Mutational analysis of a minibinder against peptidyl-tRNA hydrolase

The target was peptidyl-tRNA hydrolase from Actinomycetes, an enzyme that frees tRNA from prematurely released peptides. The site comprised a helix with exposed nonpolar side chains, the acidic loop following it, and parts of two other helices. All effects on binding described here, like the structures behind them, came from a predictive model and were not measured in the laboratory.

Target sequence: MQIALRVEKSDPPSDIDACEAAARACVGLIVEAERRAVAPLAESDEAVVDTSWLEAVDAWRGIAIRKIVRRARGKRWDDAQTVPGFTCTQGRAEARAFVPAPVKPLPPELAKMQVEGTALPEGESTTENAMVTVRISPLVEMTSGKTAAQCAHAAQRAWEAMTPDERSRWANDGHRVRVVRDTEAAWAADAGRVSIIDAGFTELEGQHETTRANW

Starting minibinder, 91 residues: SALAEFGAGDPDEPISDEQADAAIEELARKYVPPDEPRLRARFLRVMRRQRKNIIKLAEFWRRRPTAAVELEFAGHLVIQDLLERLRREEQ

The predicted pose of the binder on its target:
Amino acid sequence: MQIALRVEKSDPPSDIDACEAAARACVGLIVEAERRAVAPLAESDEAVVDTSWLEAVDAWRGIAIRKIVRRARGKRWDDAQTVPGFTCTQGRAEARAFVPAPVKPLPPELAKMQVEGTALPEGESTTENAMVTVRISPLVEMTSGKTAAQCAHAAQRAWEAMTPDERSRWANDGHRVRVVRDTEAAWAADAGRVSIIDAGFTELEGQHETTRANW
Amino acid sequence: SALAEFGAGDPDEPISDEQADAAIEELARKYVPPDEPRLRARFLRVMRRQRKNIIKLAEFWRRRPTAAVELEFAGHLVIQDLLERLRREEQ
């Protein structure tokens, strides 16, 4: 799954706002894919069944769940809005999660965006009383783009683990996510309900637990 | 629920029109209050026009690993939206 963060040079989002926006956009995309797959039940006119987004999500889940966070601004951000996806805002952060690409190459609008491999300004969550908390491991160092991708993965795994009643409550909350950087003590004290392990892609590094989610 | 059971069947087994109609009747029983017979009639009419789509959806959802939970949530939202529209149209 590709995710674009809007990063304007003059007013970049905080790292935490970016993580929250990316997580909400990811879950929002999956929910929208599910809604499109049942939308004909709600139509008063003859409707076409649209399972294409959910088929793309399923195919992506079946191969390898990877999220790549890219940065965009100006025209590149505007062009990215033409690609099928779901956009969310958190504070000054805007994120768009895109329908996962099939086996074909990335759309040109996505391929021209660079991976967010930098450090965004440090911030703290302004999200209060959110149903879902995503906790960032204090034991690993990650770029802002990598951290946002891992937070989005934790939020997706939380959604997938929820009951229908929990899903309804979280949808009514707007799929809000509170992202925190745990202290070592807080991390050690709570294993969370879901745990995200990133397989390191250096031959010398093992797997790292990056994030946990609670709800 | 009727949606979860409909989506949880054998993906290789054909879905008959009778099975689809039975699921539509059960949805009407679940979602339409018994004191709203006009709303029930409208709901049934809309859903029966969608019978082919309902069968396609069930065949699609039956292939999914976690169909019951996902279909129940998404179907609930969509059916509630349909009922809200039908109530507005009565005005």

The starting design engaged the site mainly through helices 3 and 4. Binder Ile54, Leu57, Trp61 and Val78 covered a hydrophobic patch around target Ala37, Val38 and Leu41, while binder Phe73 lay against target Trp159, Arg167, Ser168 and Ala171. Binder Arg64 and Asp81 formed salt bridges with target Asp58 and Arg35, respectively. Each candidate carried binder mutations made on the best design so far, termed the reference, and was compared with it.

The first candidate, R49K+L57Y+E72I+F73Y, underperformed the starting design in silico. Binder Leu57 had fitted among target Ala37, Val38, Leu41 and Val49, where a larger, more polar tyrosine may have been hard to accommodate. The mutations also altered the binder's hydrogen-bonding Arg49 and added a hydroxyl to its well-packed Phe73. No reliable complex was predicted, so the cause remained open.

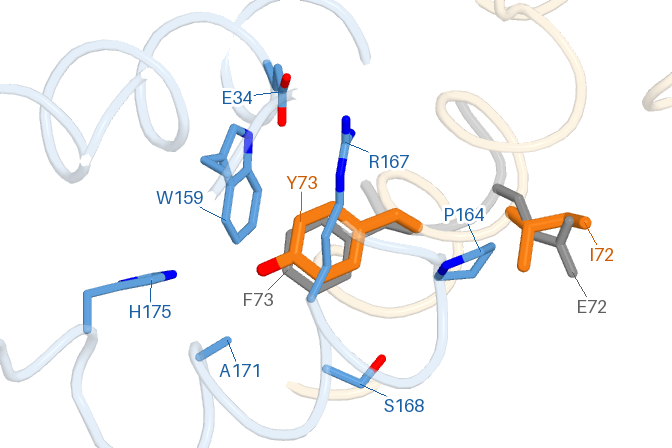
F73Y and E72I near target Trp159, Pro164 and Arg167, with old side chains in gray, new ones in orange and target residues in blue. Here and below, any dashes link polar atoms that lie close in one sampled model; the text goes by what most predictions agree on, which may be fewer bonds.

With Q50V+F73Q+G75Y+R85Y, predicted binding was weaker. The binder could not be placed with confidence. In the reference, its Phe73 had touched four target residues and its Arg85 had donated a hydrogen bond to the backbone of target Ala42. Losing either could have been costly, as could replacing binder Gly75 with a bulky ring beside target Val38.

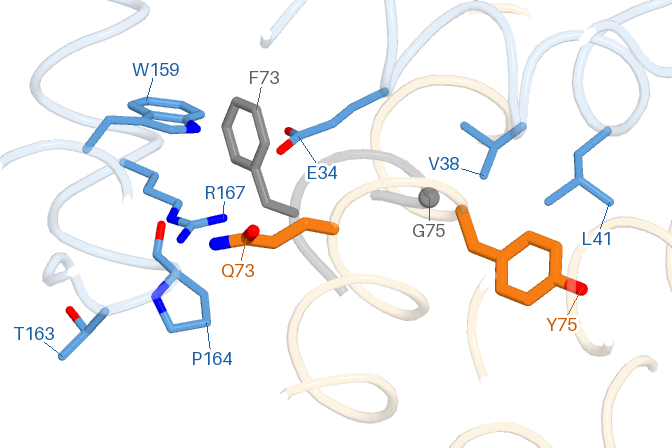
F73Q and G75Y, laid onto the reference pose, with target Val38, Leu41, Trp159 and Arg167.

The single mutation M47Q raised predicted affinity and was carried forward. Binder Met47 had simply rested against target Leu41, whereas glutamine kept that contact and added a hydrogen bond to the Leu41 backbone. An amide on a side chain of similar length thus appeared to suit this position. Elsewhere, binder Trp61 gained a hydrogen bond to the backbone of target Ala37, and binder Val78 lost contact with target Ala39.

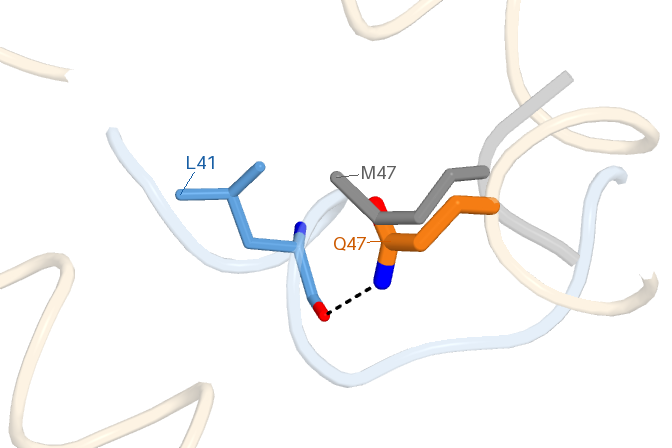
M47Q beside target Leu41.

Predicted affinity fell sharply for L27M+F60N+R64E+E70I. Binder Phe60 had covered target Thr51, Leu54 and Glu55, a surface that a small polar asparagine would struggle to span. R64E also put a negative charge in place of the salt-bridge partner of target Asp58. Both were plausible causes, but neither was isolated, and the candidate had no dependable bound structure.

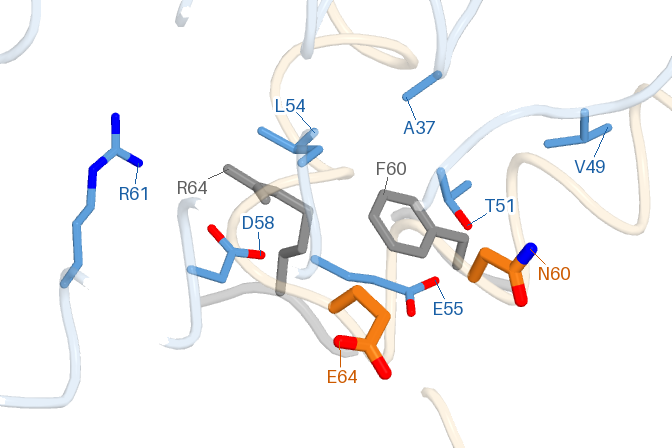
F60N and R64E, laid onto the reference pose, with target Thr51, Leu54, Glu55 and Asp58.

For Q50H+L57V+E70M+A74E, the modelled interaction became much weaker, and the binding mode was uncertain. Binder Ala74 had sat against target Glu34 and Val38, so a glutamate there probably introduced both crowding and charge repulsion. Shortening binder Leu57 may also have left target Val38 and Leu41 less well covered.

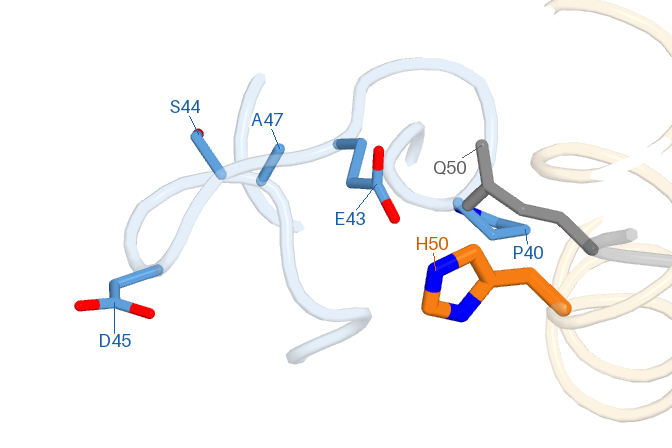
Q50H with target Pro40, Glu43, Ser44, Asp45 and Ala47.

The candidate D17A+Q50A+F60R+A74I underperformed by a wide margin in silico. Its contacts could not be assigned. Binder Asp17 had made no consistent contact, but Gln50 had leaned on target Pro40, and alanine offered less reach. The other mutations removed the ring of binder Phe60 and placed a branched side chain in the space occupied by Ala74.

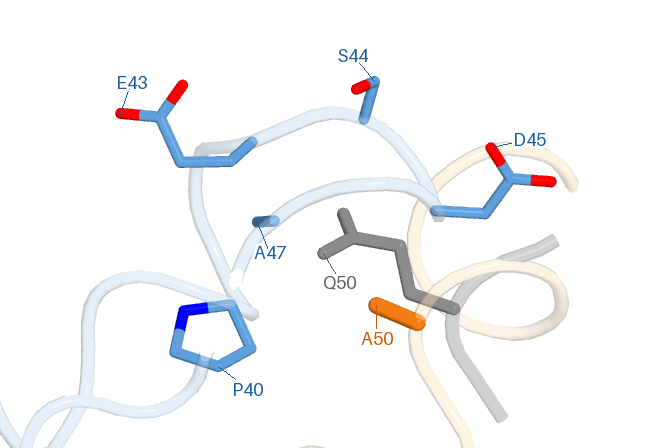
Q50A, laid onto the reference pose, with target Pro40, Glu43 and Asp45.

Q50N alone decreased predicted affinity greatly. Asparagine retained the amide of glutamine but was one methylene shorter, which may have compromised the contact with target Pro40 in this sequence context. The prediction did not settle on a trustworthy complex in which to check this.

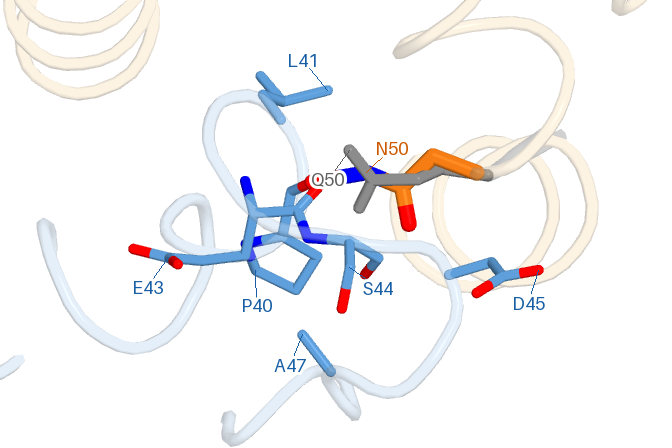
Q50N near target Pro40, Leu41, Glu43 and Ala47.

Predicted binding was far weaker with F60N+V69Y+F73G, and no clear docking arrangement emerged. The binder lost two aromatic rings at once, one from the target surface around Leu54 and one from that around Trp159. Glycine may also have destabilized binder helix 4, while tyrosine added bulk where Val69 had met target Pro164 and Arg167.

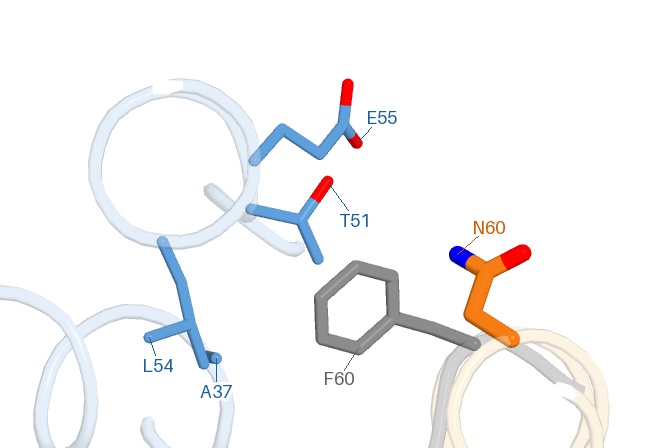
F60N, laid onto the reference pose, with target Ala37, Thr51, Leu54 and Glu55.

The mutation K56A lowered predicted affinity. Binder Lys56 had only grazed target Val49, yet the alanine variant could not be positioned reliably. So marginal a contact did not explain the result, and the M47Q design remained the reference.

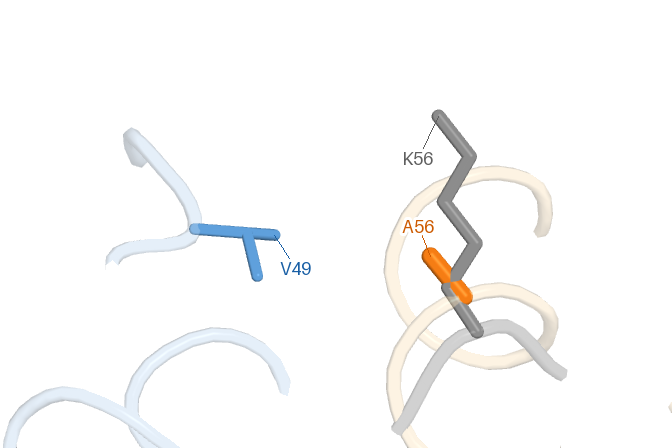
K56A beside target Val49.

F6L outperformed the reference in silico and was retained alongside M47Q. Phe6, in binder helix 1, had no stable contact with the target, and leucine only brushed target Leu41. Binder Ile54 and Trp61 gained contacts with target Pro40 and Glu34, respectively, and binder Glu70 formed a salt bridge with target Arg61. In exchange, binder Leu3 and Gln47 stopped packing against target Leu41, and binder Arg49 lost a salt bridge to target Asp45. The benefit was probably indirect, arising from how the helices settled on the site.

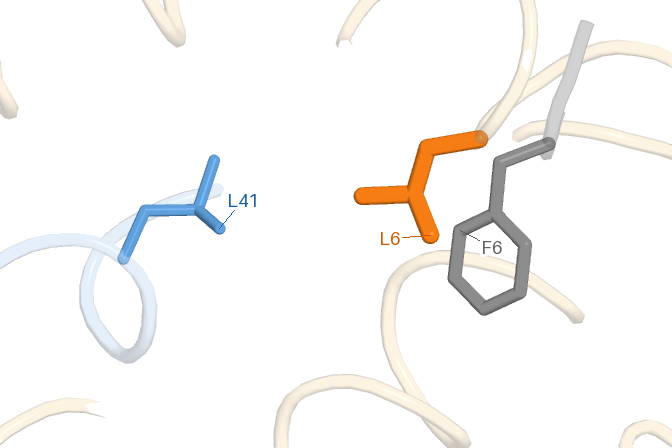
F6L near target Leu41.

With P34K+Q47M+P65G+T66G, predicted affinity decreased steeply. Restoring methionine removed the hydrogen bond to target Leu41, and binder Gln50, Asn53 and Ile54 all lost their packing against target Pro40. New contacts with target Glu34, Ser44 and Asp45 evidently did not compensate. The result agreed with the earlier gain from M47Q, although the three loop mutations, which lay off the interface and removed two prolines, may also have loosened the binder.

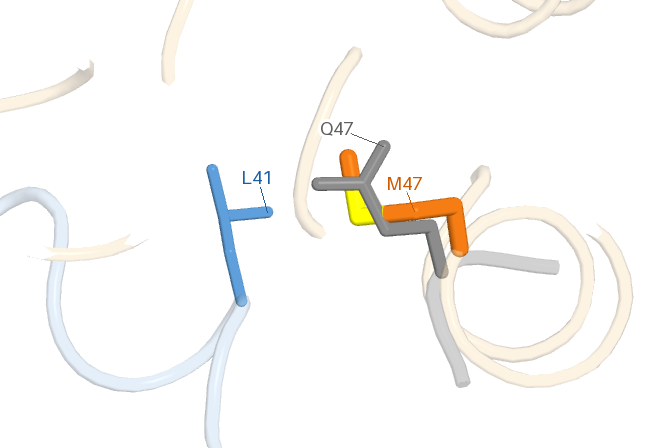
Q47M beside target Leu41.

Q50N, now tested on the reference containing Leu6, made the modelled interaction much weaker. The asparagine formed hydrogen bonds to the backbone of target Pro40, Glu43 and Asp45, but lacked the packing that glutamine had provided against Pro40. Binder Trp61, Glu72 and Phe73 also lost contacts with target Glu34, Pro164 and Val31, respectively. The added hydrogen bonds apparently came at the expense of fit across the interface.

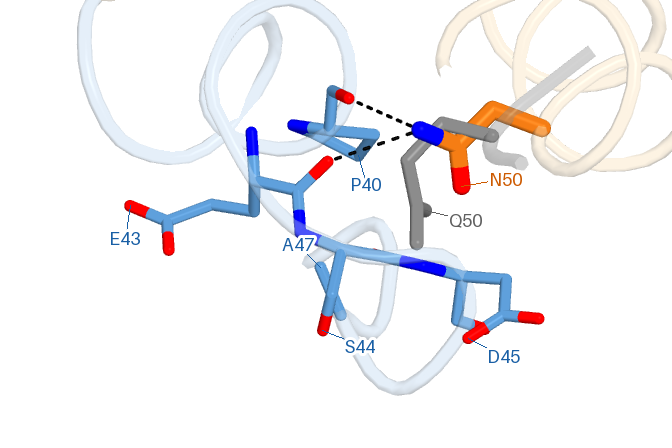
Q50N with target Pro40, Glu43, Ser44, Asp45 and Ala47.

For Q50N+R63K+A67G, predicted binding was stronger, and all three mutations entered the reference. Binder Asn50 now packed against target Pro40 and hydrogen-bonded to the backbone of Pro40, Glu43 and Ala47. Binder Phe73 and Leu77 gained contacts with target Pro164 and Ala171, respectively, although binder Asn53 lost target Val49 and binder Glu70 lost its salt bridge. Positions 63 and 67 made no steady contact with the target, yet they alone distinguished this candidate from the previous one. One or both mutations, flanking the loop between binder helices 3 and 4, may have let the helices seat the shorter amide better.

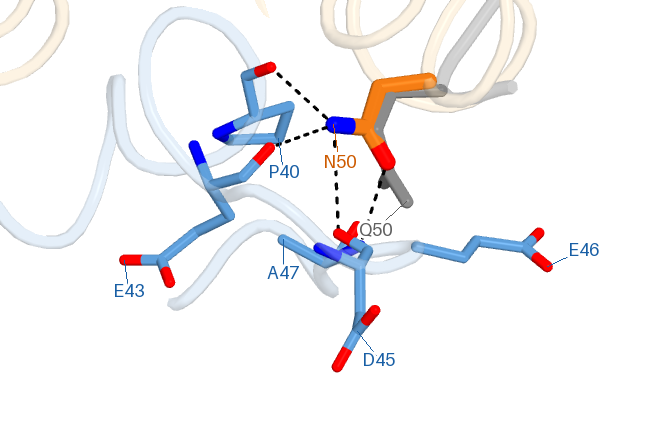
Q50N with target Pro40, Glu43, Asp45, Glu46 and Ala47.

Predicted affinity fell with I79L. Leucine in binder helix 4 packed against target Leu41, which isoleucine had scarcely reached, and binder Asn53 regained its contact with target Val49. These apparent gains left the decrease unexplained.

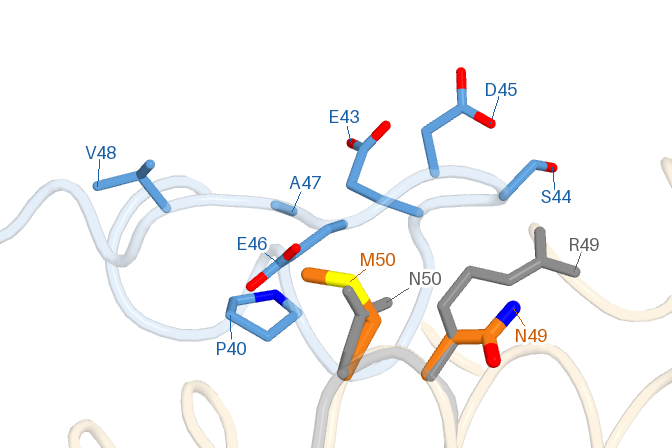
N50M and R49N, laid onto the reference pose, with target Pro40, Glu43, Ser44 and Ala47.



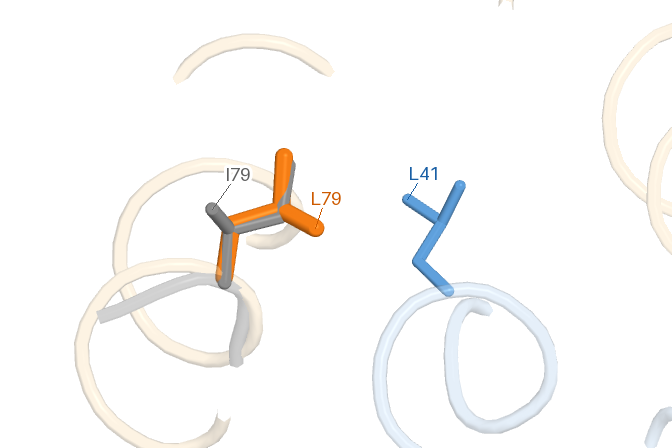
I79L beside target Leu41.

Immediately before I79L, the same reference had received R49N+N50M+F73L+A74R, which greatly underperformed in silico and yielded no credible complex. Methionine could not reproduce the hydrogen bonds of binder Asn50, leucine offered less surface than Phe73, and arginine was probably too large for the space that Ala74 occupied beside target Glu34 and Val38.

The combination N53A+T66N+I79L+L82M increased predicted affinity and became the reference. Binder Ala53 kept the contact with target Pro40 while giving up a hydrogen bond to target Ala47. Binder Leu79 lay against target Leu41, Met82 took over the contact with target Ala42, and Asn66 stayed off the interface. Binder Val46 and Leu71 gained packing against target Ala42 and Val38, respectively. Broader nonpolar coverage may have outweighed the lost bond, but no single mutation could be credited, particularly as I79L alone had been unfavorable.

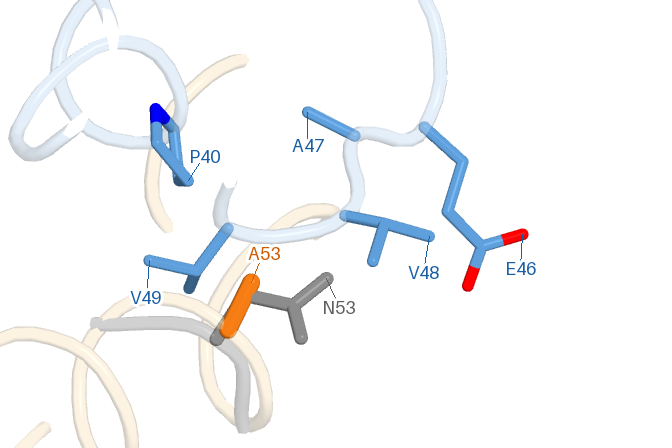
N53A with target Pro40, Ala47 and Val49.

The modelled interaction weakened with V46L+F73N+L77P. Of the six target residues touched by binder Phe73, asparagine retained only Pro164. Proline lost the contact of binder Leu77 with target Ala171 and probably strained helix 4, while binder Leu46 kept target Ser44 but not Ala42. Binder Arg49 also lost its hydrogen bond to target Ser44, suggesting a disturbance beyond the mutated positions.

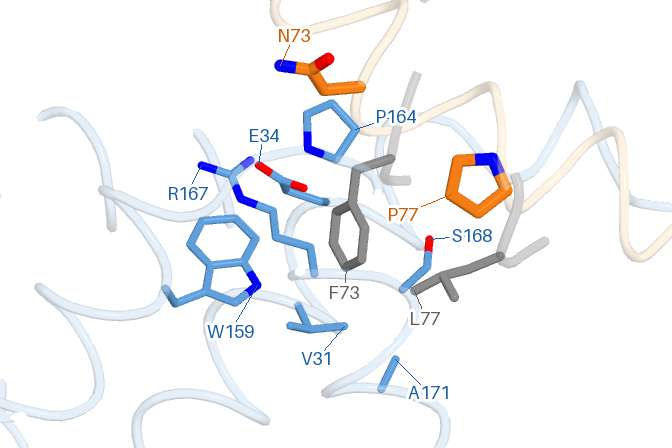
F73N and L77P with target Val31, Trp159, Pro164, Ser168 and Ala171.

E70Y decreased predicted affinity. It removed a negative charge close to target Glu34, but the tyrosine made only glancing contact with target Arg167. Binder Leu71, Phe73 and Leu77 lost their respective contacts with target Val38, Val31 and Ala171, so poorer packing along helix 4 seemed to outweigh any electrostatic relief.

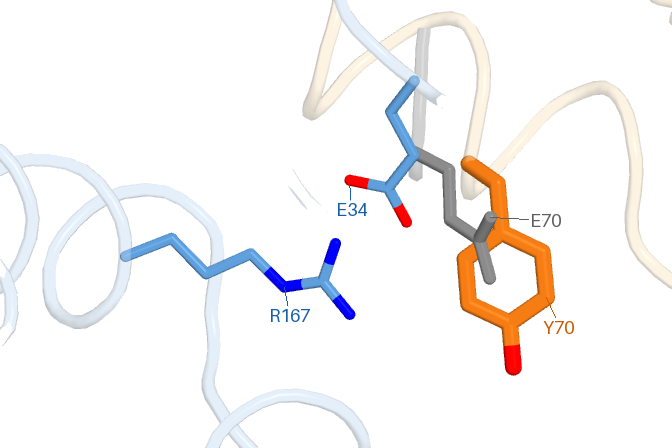
E70Y with target Glu34 and Arg167.

The best design overall carried F6L+M47Q+Q50N+N53A+R63K+T66N+A67G+I79L+L82M. Its predicted binding was far stronger than that of the starting design, and its interface was modelled with confidence.

Final sequence: SALAELGAGDPDEPISDEQADAAIEELARKYVPPDEPRLRARFLRVQRRNRKAIIKLAEFWRKRPNGAVELEFAGHLVLQDMLERLRREEQ

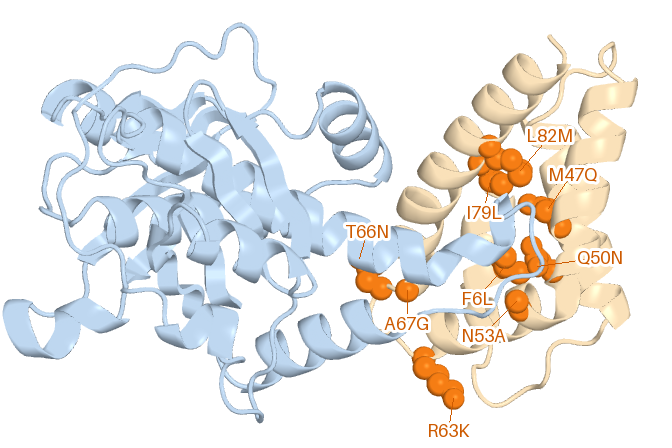
The final complex, with the target in pale blue, the binder in pale orange and side chains that differ from the start as orange spheres.

Overall, the predictions favored nonpolar coverage of target Val38, Pro40, Leu41 and Ala42, supplied by binder residues including Ile54, Leu57, Trp61, Leu71, Val78 and Met82, with a small alanine at position 74. Two binder rings extended this core, Phe60 against target Thr51, Leu54 and Glu55, and Phe73 against the target surface around Trp159 and Ala171. Every candidate that replaced Phe60, Phe73 or Ala74 fared worse, although always with other mutations present. The favored polar contacts were amides directed at the target backbone, from binder Gln47 and from Asn50, the latter only when accompanied by R63K+A67G. Binder Arg64 and Asp81 retained their salt bridges to target Asp58 and Arg35. The predictions argued against removing the aromatic rings, enlarging position 74, or trading established packing for extra hydrogen bonds or relief of a charge repulsion.